Target, an archaeal DUF192 domain-containing protein: MILNKTKNIVITAEMRVCRSIPSKLRGLMFSRKITDTGLVFVFDKAERRGLHMLFVFFPIDLVFLDNRKRIIEIKEHFLPFTVYYPREKAKYVLELPDGAVKRSGTEIGDFIMF

Starting design, a minibinder of 70 residues: DDEEERRFLEEILEWALERERNARSEEERAVFRAVAGSLRAQLAGDDRLAERYQREAYRNFLEWRRARAQ

Structure prediction before any mutation:
């Protein structure tokens, strides 16, 4: 599960961890809409990484974490066929069901557990 | 950082322009035309226009998907 530790609320019941290069490249590409599953992208170091939705056909929420799993940036309602270049360097990136951030009351500065 | 962001946007723009040129239907072409419009607006620093194109691209995608299902 992906838990907002600060607010003590479950964001998603299920998760998929993407550590390997193939799993990170695939992500949600050509997948069905996620509803209660989040993807956790684990990187070796914090970097600004551009993201695109060219092959993901439903909106999602993005949450960016530092090395302490503290939320440093949020992009809600990330649309298909768009790109996002984050402002902050992230160690982890969460791809969540559309609206999960709002439904959980999750905000910048909160700590995530997964 | 700004230079890397610009290059990222320009690479996706080139991709979108290629998809627009090679589109096999007007519905498909409309998707990638809107994607290119969004990226041009982002490169120009016009965030409001970029967002309008982003919504247009997604709407055009839904139309394209509907057309292919028939």
């Amino acid at each position: 599960m992906i838990l907002n530790k600060t607010k003590n609320i479950v964001i998603t019941a299920e998760m998929r961890v993407c550590r390997s290069i193939p799993s990170k490249l695939r992500g949600l590409m050509f997948s069905r809409k996620i509803t209660d599953t989040g993807l956790v992208f684990v990187f070796d170091k914090a970097e600004r990484r551009g993201l695109h939705m060219l092959f993901v056909f439903f909106p999602i929420d993005l949450v960016f974490l530092d090395n302490r799993k503290r939320i440093i940036e949020i992009k809600e309602h990330f649309l298909p066929f768009t790109v996002y270049y984050p402002r902050e360097k992230a160690k982890y990136v969460l791809e969540l069901p559309d609206g999960a951030v709002k439904r959980s009351g999750t905000e910048i500065g909160d700590f995530i557990m997964f | 950082d700004d230079e890397e962001e610009r290059r990222f946007l320009e690479e996706i723009l080139e991709w979108a322009l290629e998809r627009e040129r090679n589109a096999r239907s007007e519905e498909e072409r409309a998707v990638f035309r809107a994607v290119a419009g969004s990226l041009r607006a982002q490169l120009a620093g016009d965030d409001r226009l970029a967002e309008r194109y982003q919504r247009e691209a997604y709407r055009n995608f839904l139309e394209w998907r509907r057309a292919r299902a028939q």

The site lay mostly in the target's loops, where the hydrophobic residues Leu51, Leu54, Phe55, Phe57 and Pro59 joined a stretch from Leu79 to Tyr85. The binder met it with three helices, two of which gathered around target Phe81, while binder Asp1 and Glu5 formed salt bridges with target Arg48. All structures and binding outcomes described here were computed, and none was measured in an experiment. Each mutant was made from, and compared with, the best design so far, called the parent.

## Mutant 1: E4D+F32Y+Y58S+F61D

In the starting binder, Glu4 grazed target Tyr85 and Phe32 lay against target Phe81. Binder Tyr58 covered the target's Pro59, Leu79 and Pro80, and binder Phe61 met target Phe57 and Phe81. The mutant scored far below the parent and could not be placed reliably on the target. Trading two rings in helix 3 for small polar groups probably removed much hydrophobic contact, though no single change could be blamed.

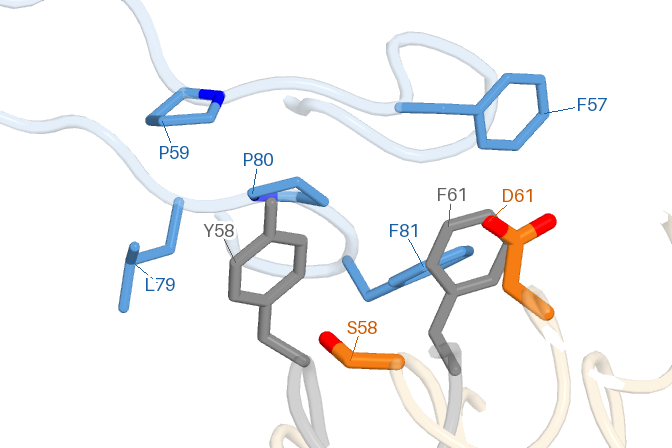
F61D and Y58S near target Phe57, Pro59, Leu79, Pro80 and Phe81, with old side chains gray, new ones orange and target residues blue. These views use one predicted model apiece and draw its polar contacts as dashes; a bond that most other predictions lack is treated as absent in the text.

## Mutant 2: D1E+F8S

Binder Asp1 paired with target Arg48, and binder Phe8 rested on the target's Gly50, Leu51, Val83 and Tyr85. The calculation strongly disfavored this mutant. No dependable complex emerged. Since glutamate preserves the charge at position 1, the likelier cause was serine's inability to fill the space of a phenyl ring.

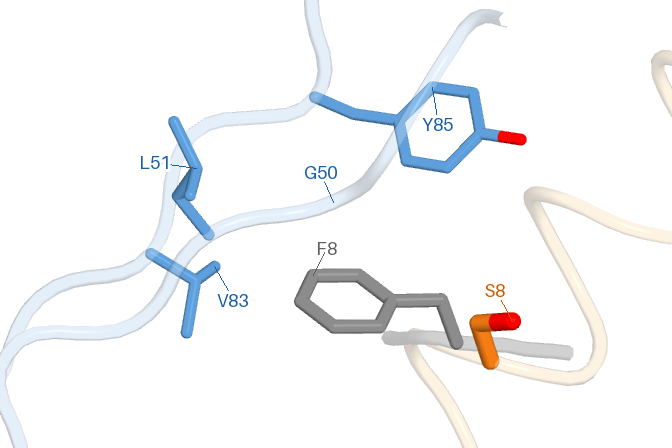
F8S laid onto the parent's pose, with target Gly50, Leu51, Val83 and Tyr85.

## Mutant 3: Q54E+Y58L

On the binder's third helix, Gln54 touched target Thr82, and Tyr58 spanned target Pro59, Leu79 and Pro80. The predicted effect was large and negative, and the binder's placement became uncertain. Aromatic rings stack well against prolines, so branched leucine may have been a poor substitute, although the new charge was not tested separately.

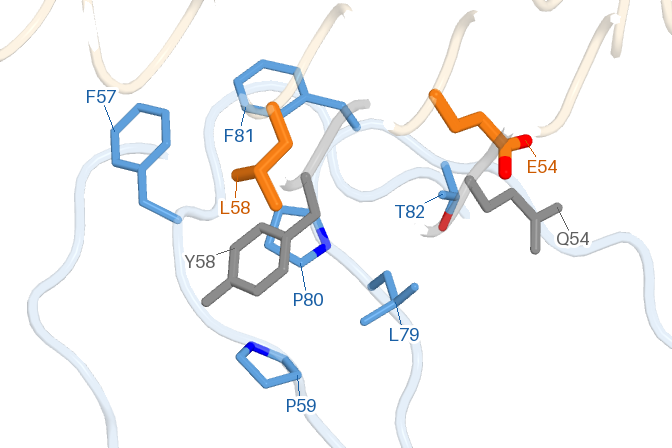
Y58L and Q54E near target Pro59, Leu79, Pro80 and Thr82.

## Mutant 4: E4D+I12M+W15I+F32W

In the binder's first helix, Glu4 grazed target Tyr85, Ile12 met target Leu54 and Val83, and Trp15 covered target Leu54 and Phe55. Binder Phe32 touched target Phe81. This mutant ranked higher and became the parent.

Binder Trp32 reached target Leu54 as well as Phe81, while binder Ile15 only brushed that leucine. Binder Met12 lay on target His52 and Val83, Asp4 stayed peripheral, and Arg19 picked up target Phe55. The binder lost its Asp1 salt bridge and its Tyr58 contact with target Pro59. A larger ring joining two hydrophobic patches may have outweighed those losses, but the credit belonged to the four changes together.

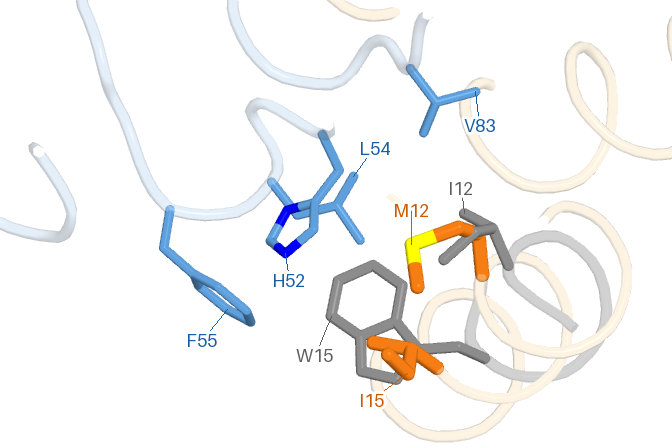
I12M and W15I with target His52, Leu54, Phe55 and Val83.

## Mutant 5: D4W+W32Y

Binder Asp4 scarcely reached target Tyr85, whereas binder Trp32 bridged target Leu54 and Phe81. The mutant scored below the parent. The binder shifted, leaving its Tyr32 on target Phe55 and its Trp4 without a lasting partner. Its Phe8 left target Gly50 and Leu51 and met Leu25. The smaller ring at 32 may have been unable to hold the original alignment.

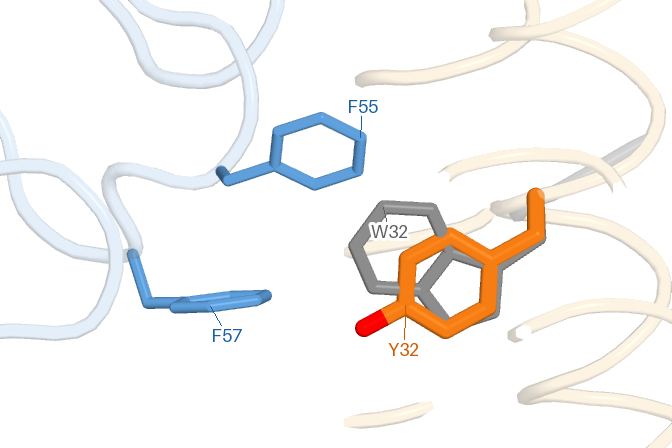
W32Y with target Phe55 and Phe57, the parent laid onto the new pose.

## Mutant 6: E5K+Q54E

Binder Glu5 formed a salt bridge with target Arg48 and leaned on target Tyr85, while binder Gln54 touched target Thr82. The calculation favored the pair, and both changes were carried forward. Binder Lys5 and Glu54 kept the Tyr85 and Thr82 contacts, but the salt bridge was gone. That bridge was apparently dispensable, and the contacts did not explain the gain.

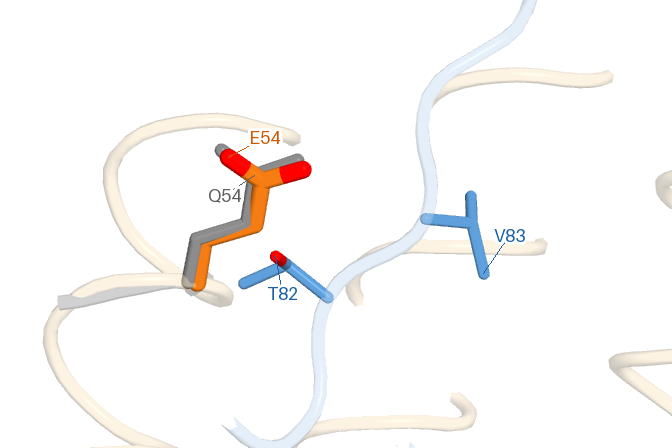
Q54E beside target Thr82 and Val83.

## Mutant 7: R19G+V35Y

The binder's Arg19 lay along target Phe55, and its Val35 against target Phe81. The mutant ranked far lower than the parent. Binder Tyr35 touched target Leu54, Phe81, Thr82 and Val83, yet both Gly19 and Trp32 of the binder lacked contact with target Phe55. The tyrosine may have crowded the interface, or glycine may have weakened helix 1.

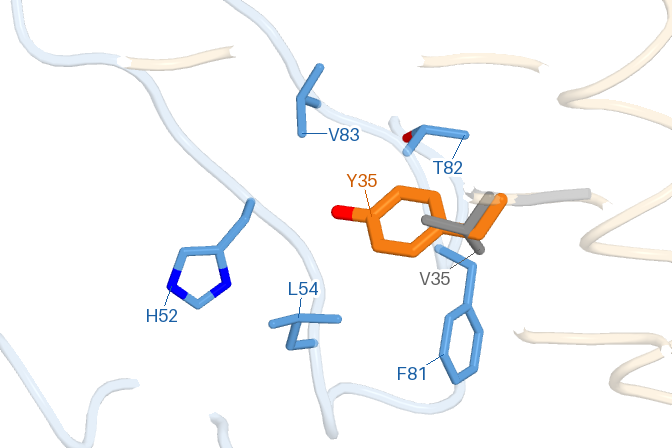
V35Y among target His52, Leu54, Phe81, Thr82 and Val83.

## Mutant 8: M12L+Y58W

Binder Met12 contacted target His52 and Val83, and binder Tyr58 sat on target Leu79 and Pro80. Here the predicted effect was negative. Leu12 exchanged target Val83 for Leu54, and Trp58 exchanged target Leu79 for Phe81. Binder Trp32 also lost target Phe81, and binder Leu39 lost target Val83, suggesting that the new shapes disturbed their neighbors' fit.

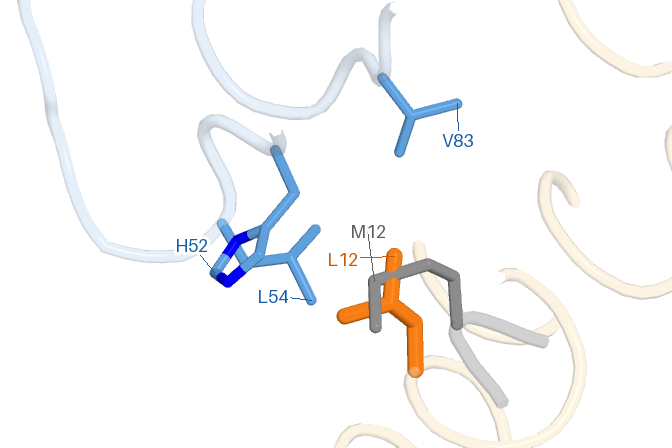
M12L with target His52, Leu54 and Val83.

## Mutant 9: W32Q+A57S

In the parent, Trp32 touched target Leu54, Phe55 and Phe81, and Ala57 just reached target Phe81. The calculation disfavored the mutant. Binder Gln32 only skimmed target Phe81, and binder Ser57 made faint contact with target Pro80 and Phe81. Loss of the broad indole surface was the most plausible cause.

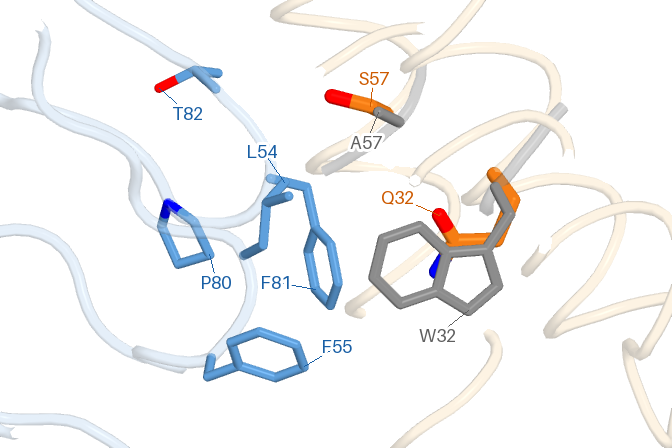
W32Q and A57S near target Leu54, Phe55, Pro80 and Phe81.

## Mutant 10: F8K+E54M

Binder Phe8 occupied the patch formed by target Gly50, Leu51, Val83 and Tyr85, and binder Glu54 met target Thr82. The result scored far below the parent. In a displaced pose, Lys8 lay on target His52 and Val83, Met54 lay on target Leu79 and Phe81, and binder Trp32 lost target Leu54. A flexible, charged side chain probably could not anchor helix 1 on this largely nonpolar patch.

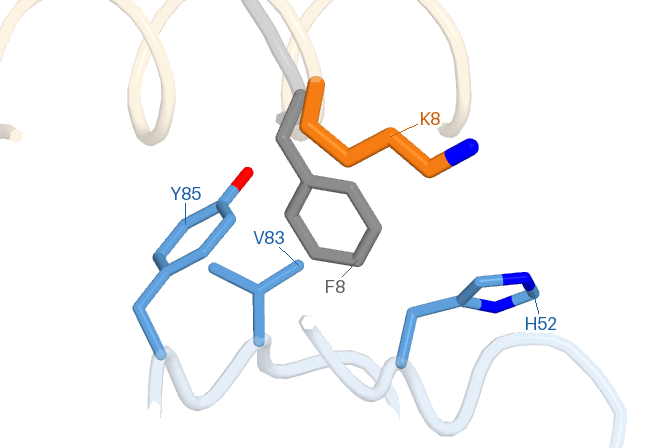
F8K with target His52, Val83 and Tyr85, the parent laid onto the new pose.

## Mutant 11: F8W+G37N

Binder Phe8 was changed on the same patch, together with binder Gly37, which had no consistent target contact. The mutant scored about level with the parent, which was retained. Trp8 kept target Gly50, Leu51, Val83 and Tyr85, and Asn37 stayed clear of the interface. The patch seemed to accept another flat ring without rewarding its extra size.

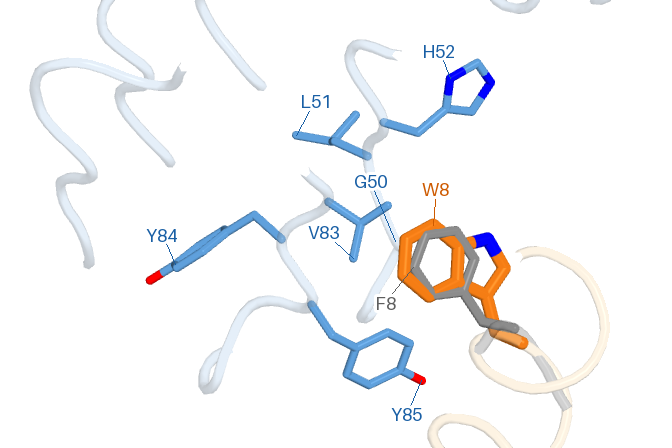
F8W against target Gly50, Leu51, Val83 and Tyr85.

## Mutant 12: F8M+A57S

Binder Phe8, on target Gly50, Leu51, Val83 and Tyr85, was replaced along with binder Ala57, at the fringe of target Phe81. The predicted effect was strongly negative. The binder moved, with Met8 on target His52, Val83 and Tyr85 and Ser57 on target Phe81. Like lysine, methionine lost target Gly50 and Leu51, which suggested that position 8 needed aromatic shape as well as hydrophobicity.

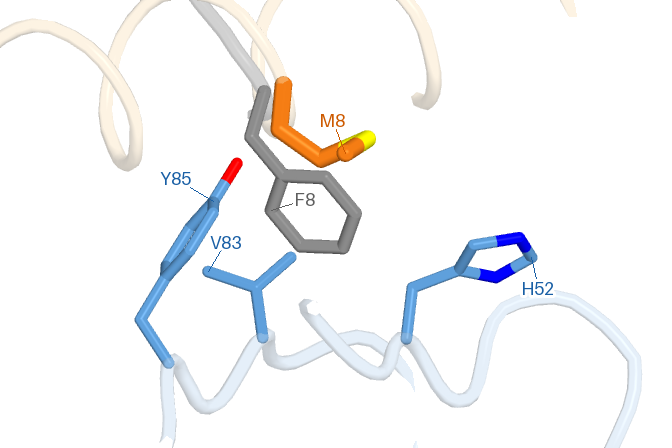
F8M with target His52, Val83 and Tyr85, the parent laid onto the new pose.

## Mutant 13: V35S+A36V

In the binder's second helix, Val35 pressed on target Phe81, while Ala36 had no regular partner on the target. The mutant scored above the parent and replaced it. Ser35 formed a hydrogen bond to the backbone of target Phe81, Val36 remained outside the interface, and binder Tyr58 regained target Pro59. A small hydroxyl satisfying a backbone group plausibly explained the gain, though Val36 may have contributed indirectly.

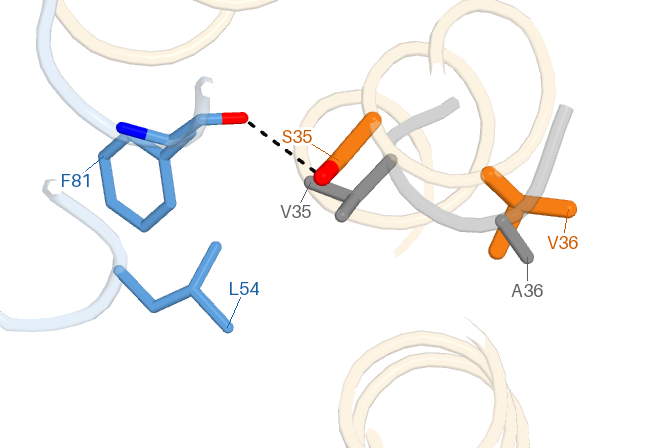
V35S and A36V near target Leu54 and Phe81.

## Mutant 14: R19Q+R55H

Binder Arg19 rested on target Phe55, and binder Arg55 brushed target Leu79. The predicted effect was roughly neutral, and neither change was kept. Gln19 preserved the contact with target Phe55, now joined by binder Ile15, and His55 settled on target Leu79. Neither positive charge appeared essential.

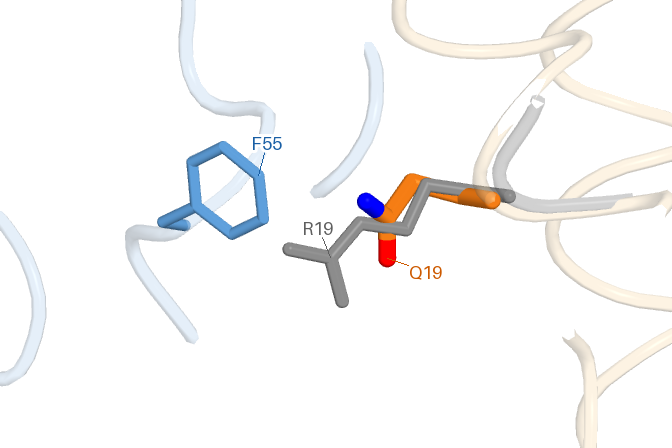
R19Q beside target Phe55.

## Mutant 15: K5S+V31F

The binder's Lys5 lay against target Tyr85, and its Val31 against target Phe81. This pair was heavily disfavored, and the calculation gave no trustworthy pose. A phenyl ring at 31 may have overfilled the crowded space around target Phe81, while serine may have been too short to reach Tyr85.

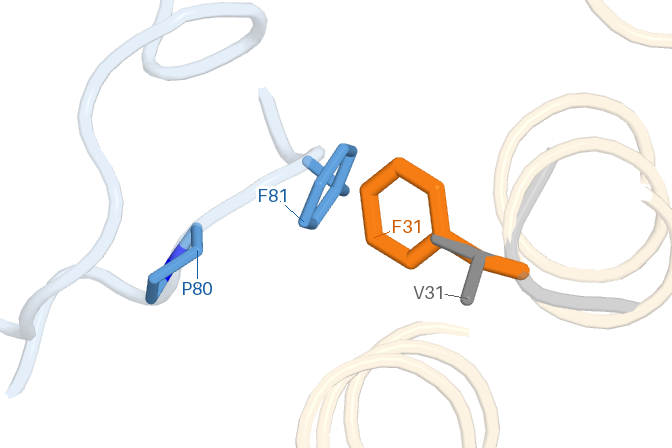
V31F laid onto the parent's pose, with target Pro80 and Phe81.

## Mutant 16: K5W+Y58I

Binder Lys5 touched target Tyr85, and binder Tyr58 covered target Pro59, Leu79 and Pro80. The mutant ranked far lower, with no well-defined position on the target. As with leucine, a branched side chain at 58 probably fitted the prolines poorly, although the bulky Trp5 could have shared the blame.

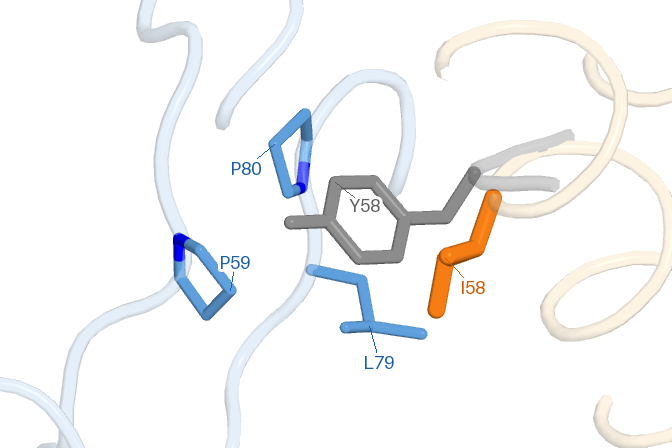
Y58I laid onto the parent's pose, with target Pro59, Leu79 and Pro80.

## Mutant 17: D4E+Q42M

Binder Asp4 and Gln42 made only glancing contact with target Tyr85 and Val83, respectively. The ranking was essentially unchanged, and the parent stood. Glu4 remained marginal, while Met42 made fuller contact with target Val83. That contact perhaps added little because binder Phe8, Met12 and Leu39 already covered the valine.

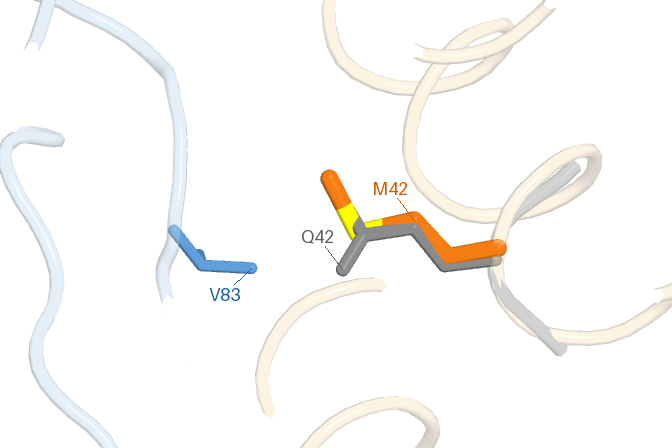
Q42M beside target Val83.

## Mutant 18: K5E+M12I+G37N+N60D

Binder Lys5 met target Tyr85 and binder Met12 met target His52 and Val83, whereas the binder's Gly37 and Asn60 had no persistent target contacts. The calculation showed no clear preference, so the parent was kept. Glu5 restored the salt bridge to target Arg48, Ile12 added target Leu54, and Asn37 and Asp60 stayed off the interface. Unless opposing effects canceled, these reversions implied that Lys5 and Met12 had not driven the earlier gains.

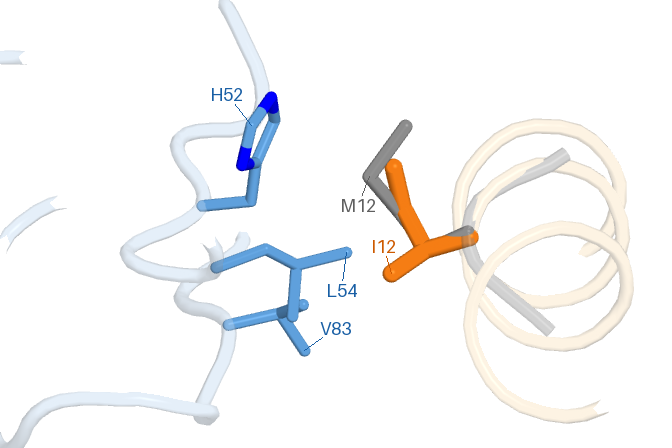
M12I with target His52, Leu54 and Val83.

## The final design

Mutant 13 was the best design overall and ranked far higher than the start, with a confidently predicted interface. It carried E4D+E5K+I12M+W15I+F32W+V35S+A36V+Q54E.

Final sequence: DDEDKRRFLEEMLEIALERERNARSEEERAVWRASVGSLRAQLAGDDRLAERYEREAYRNFLEWRRARAQ

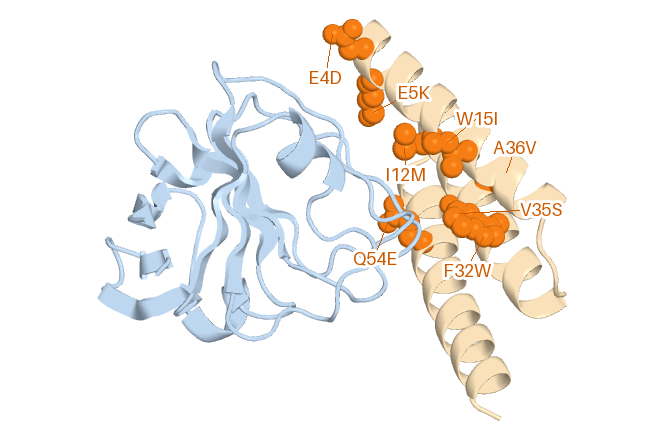
The final complex, with the target pale blue, the binder pale orange and side chains that differ from the start as orange spheres.

## What the target wants from a binder

Because changes always came in groups, the preferences at single positions were inferred. The predictions favored an aromatic anchor on each binder helix: phenylalanine or tryptophan at 8 for target Gly50, Leu51, Val83 and Tyr85; tryptophan at 32 for target Leu54, Phe55 and Phe81; and tyrosine at 58 for target Pro59, Leu79 and Pro80. Around target Phe81, they favored a binder with compact Val31, aromatic Phe61 and a serine at 35 bonded to the target's backbone.

Binder positions 4, 5, 12, 19 and 42 allowed some choice, and restoring a salt bridge to target Arg48 brought no evident benefit. The predictions argued against a nonaromatic residue at 8, a side chain smaller than tryptophan at 32, any of the tested replacements for Tyr58 and, less certainly, glycine at 19 or a bulky ring at 31 or 35.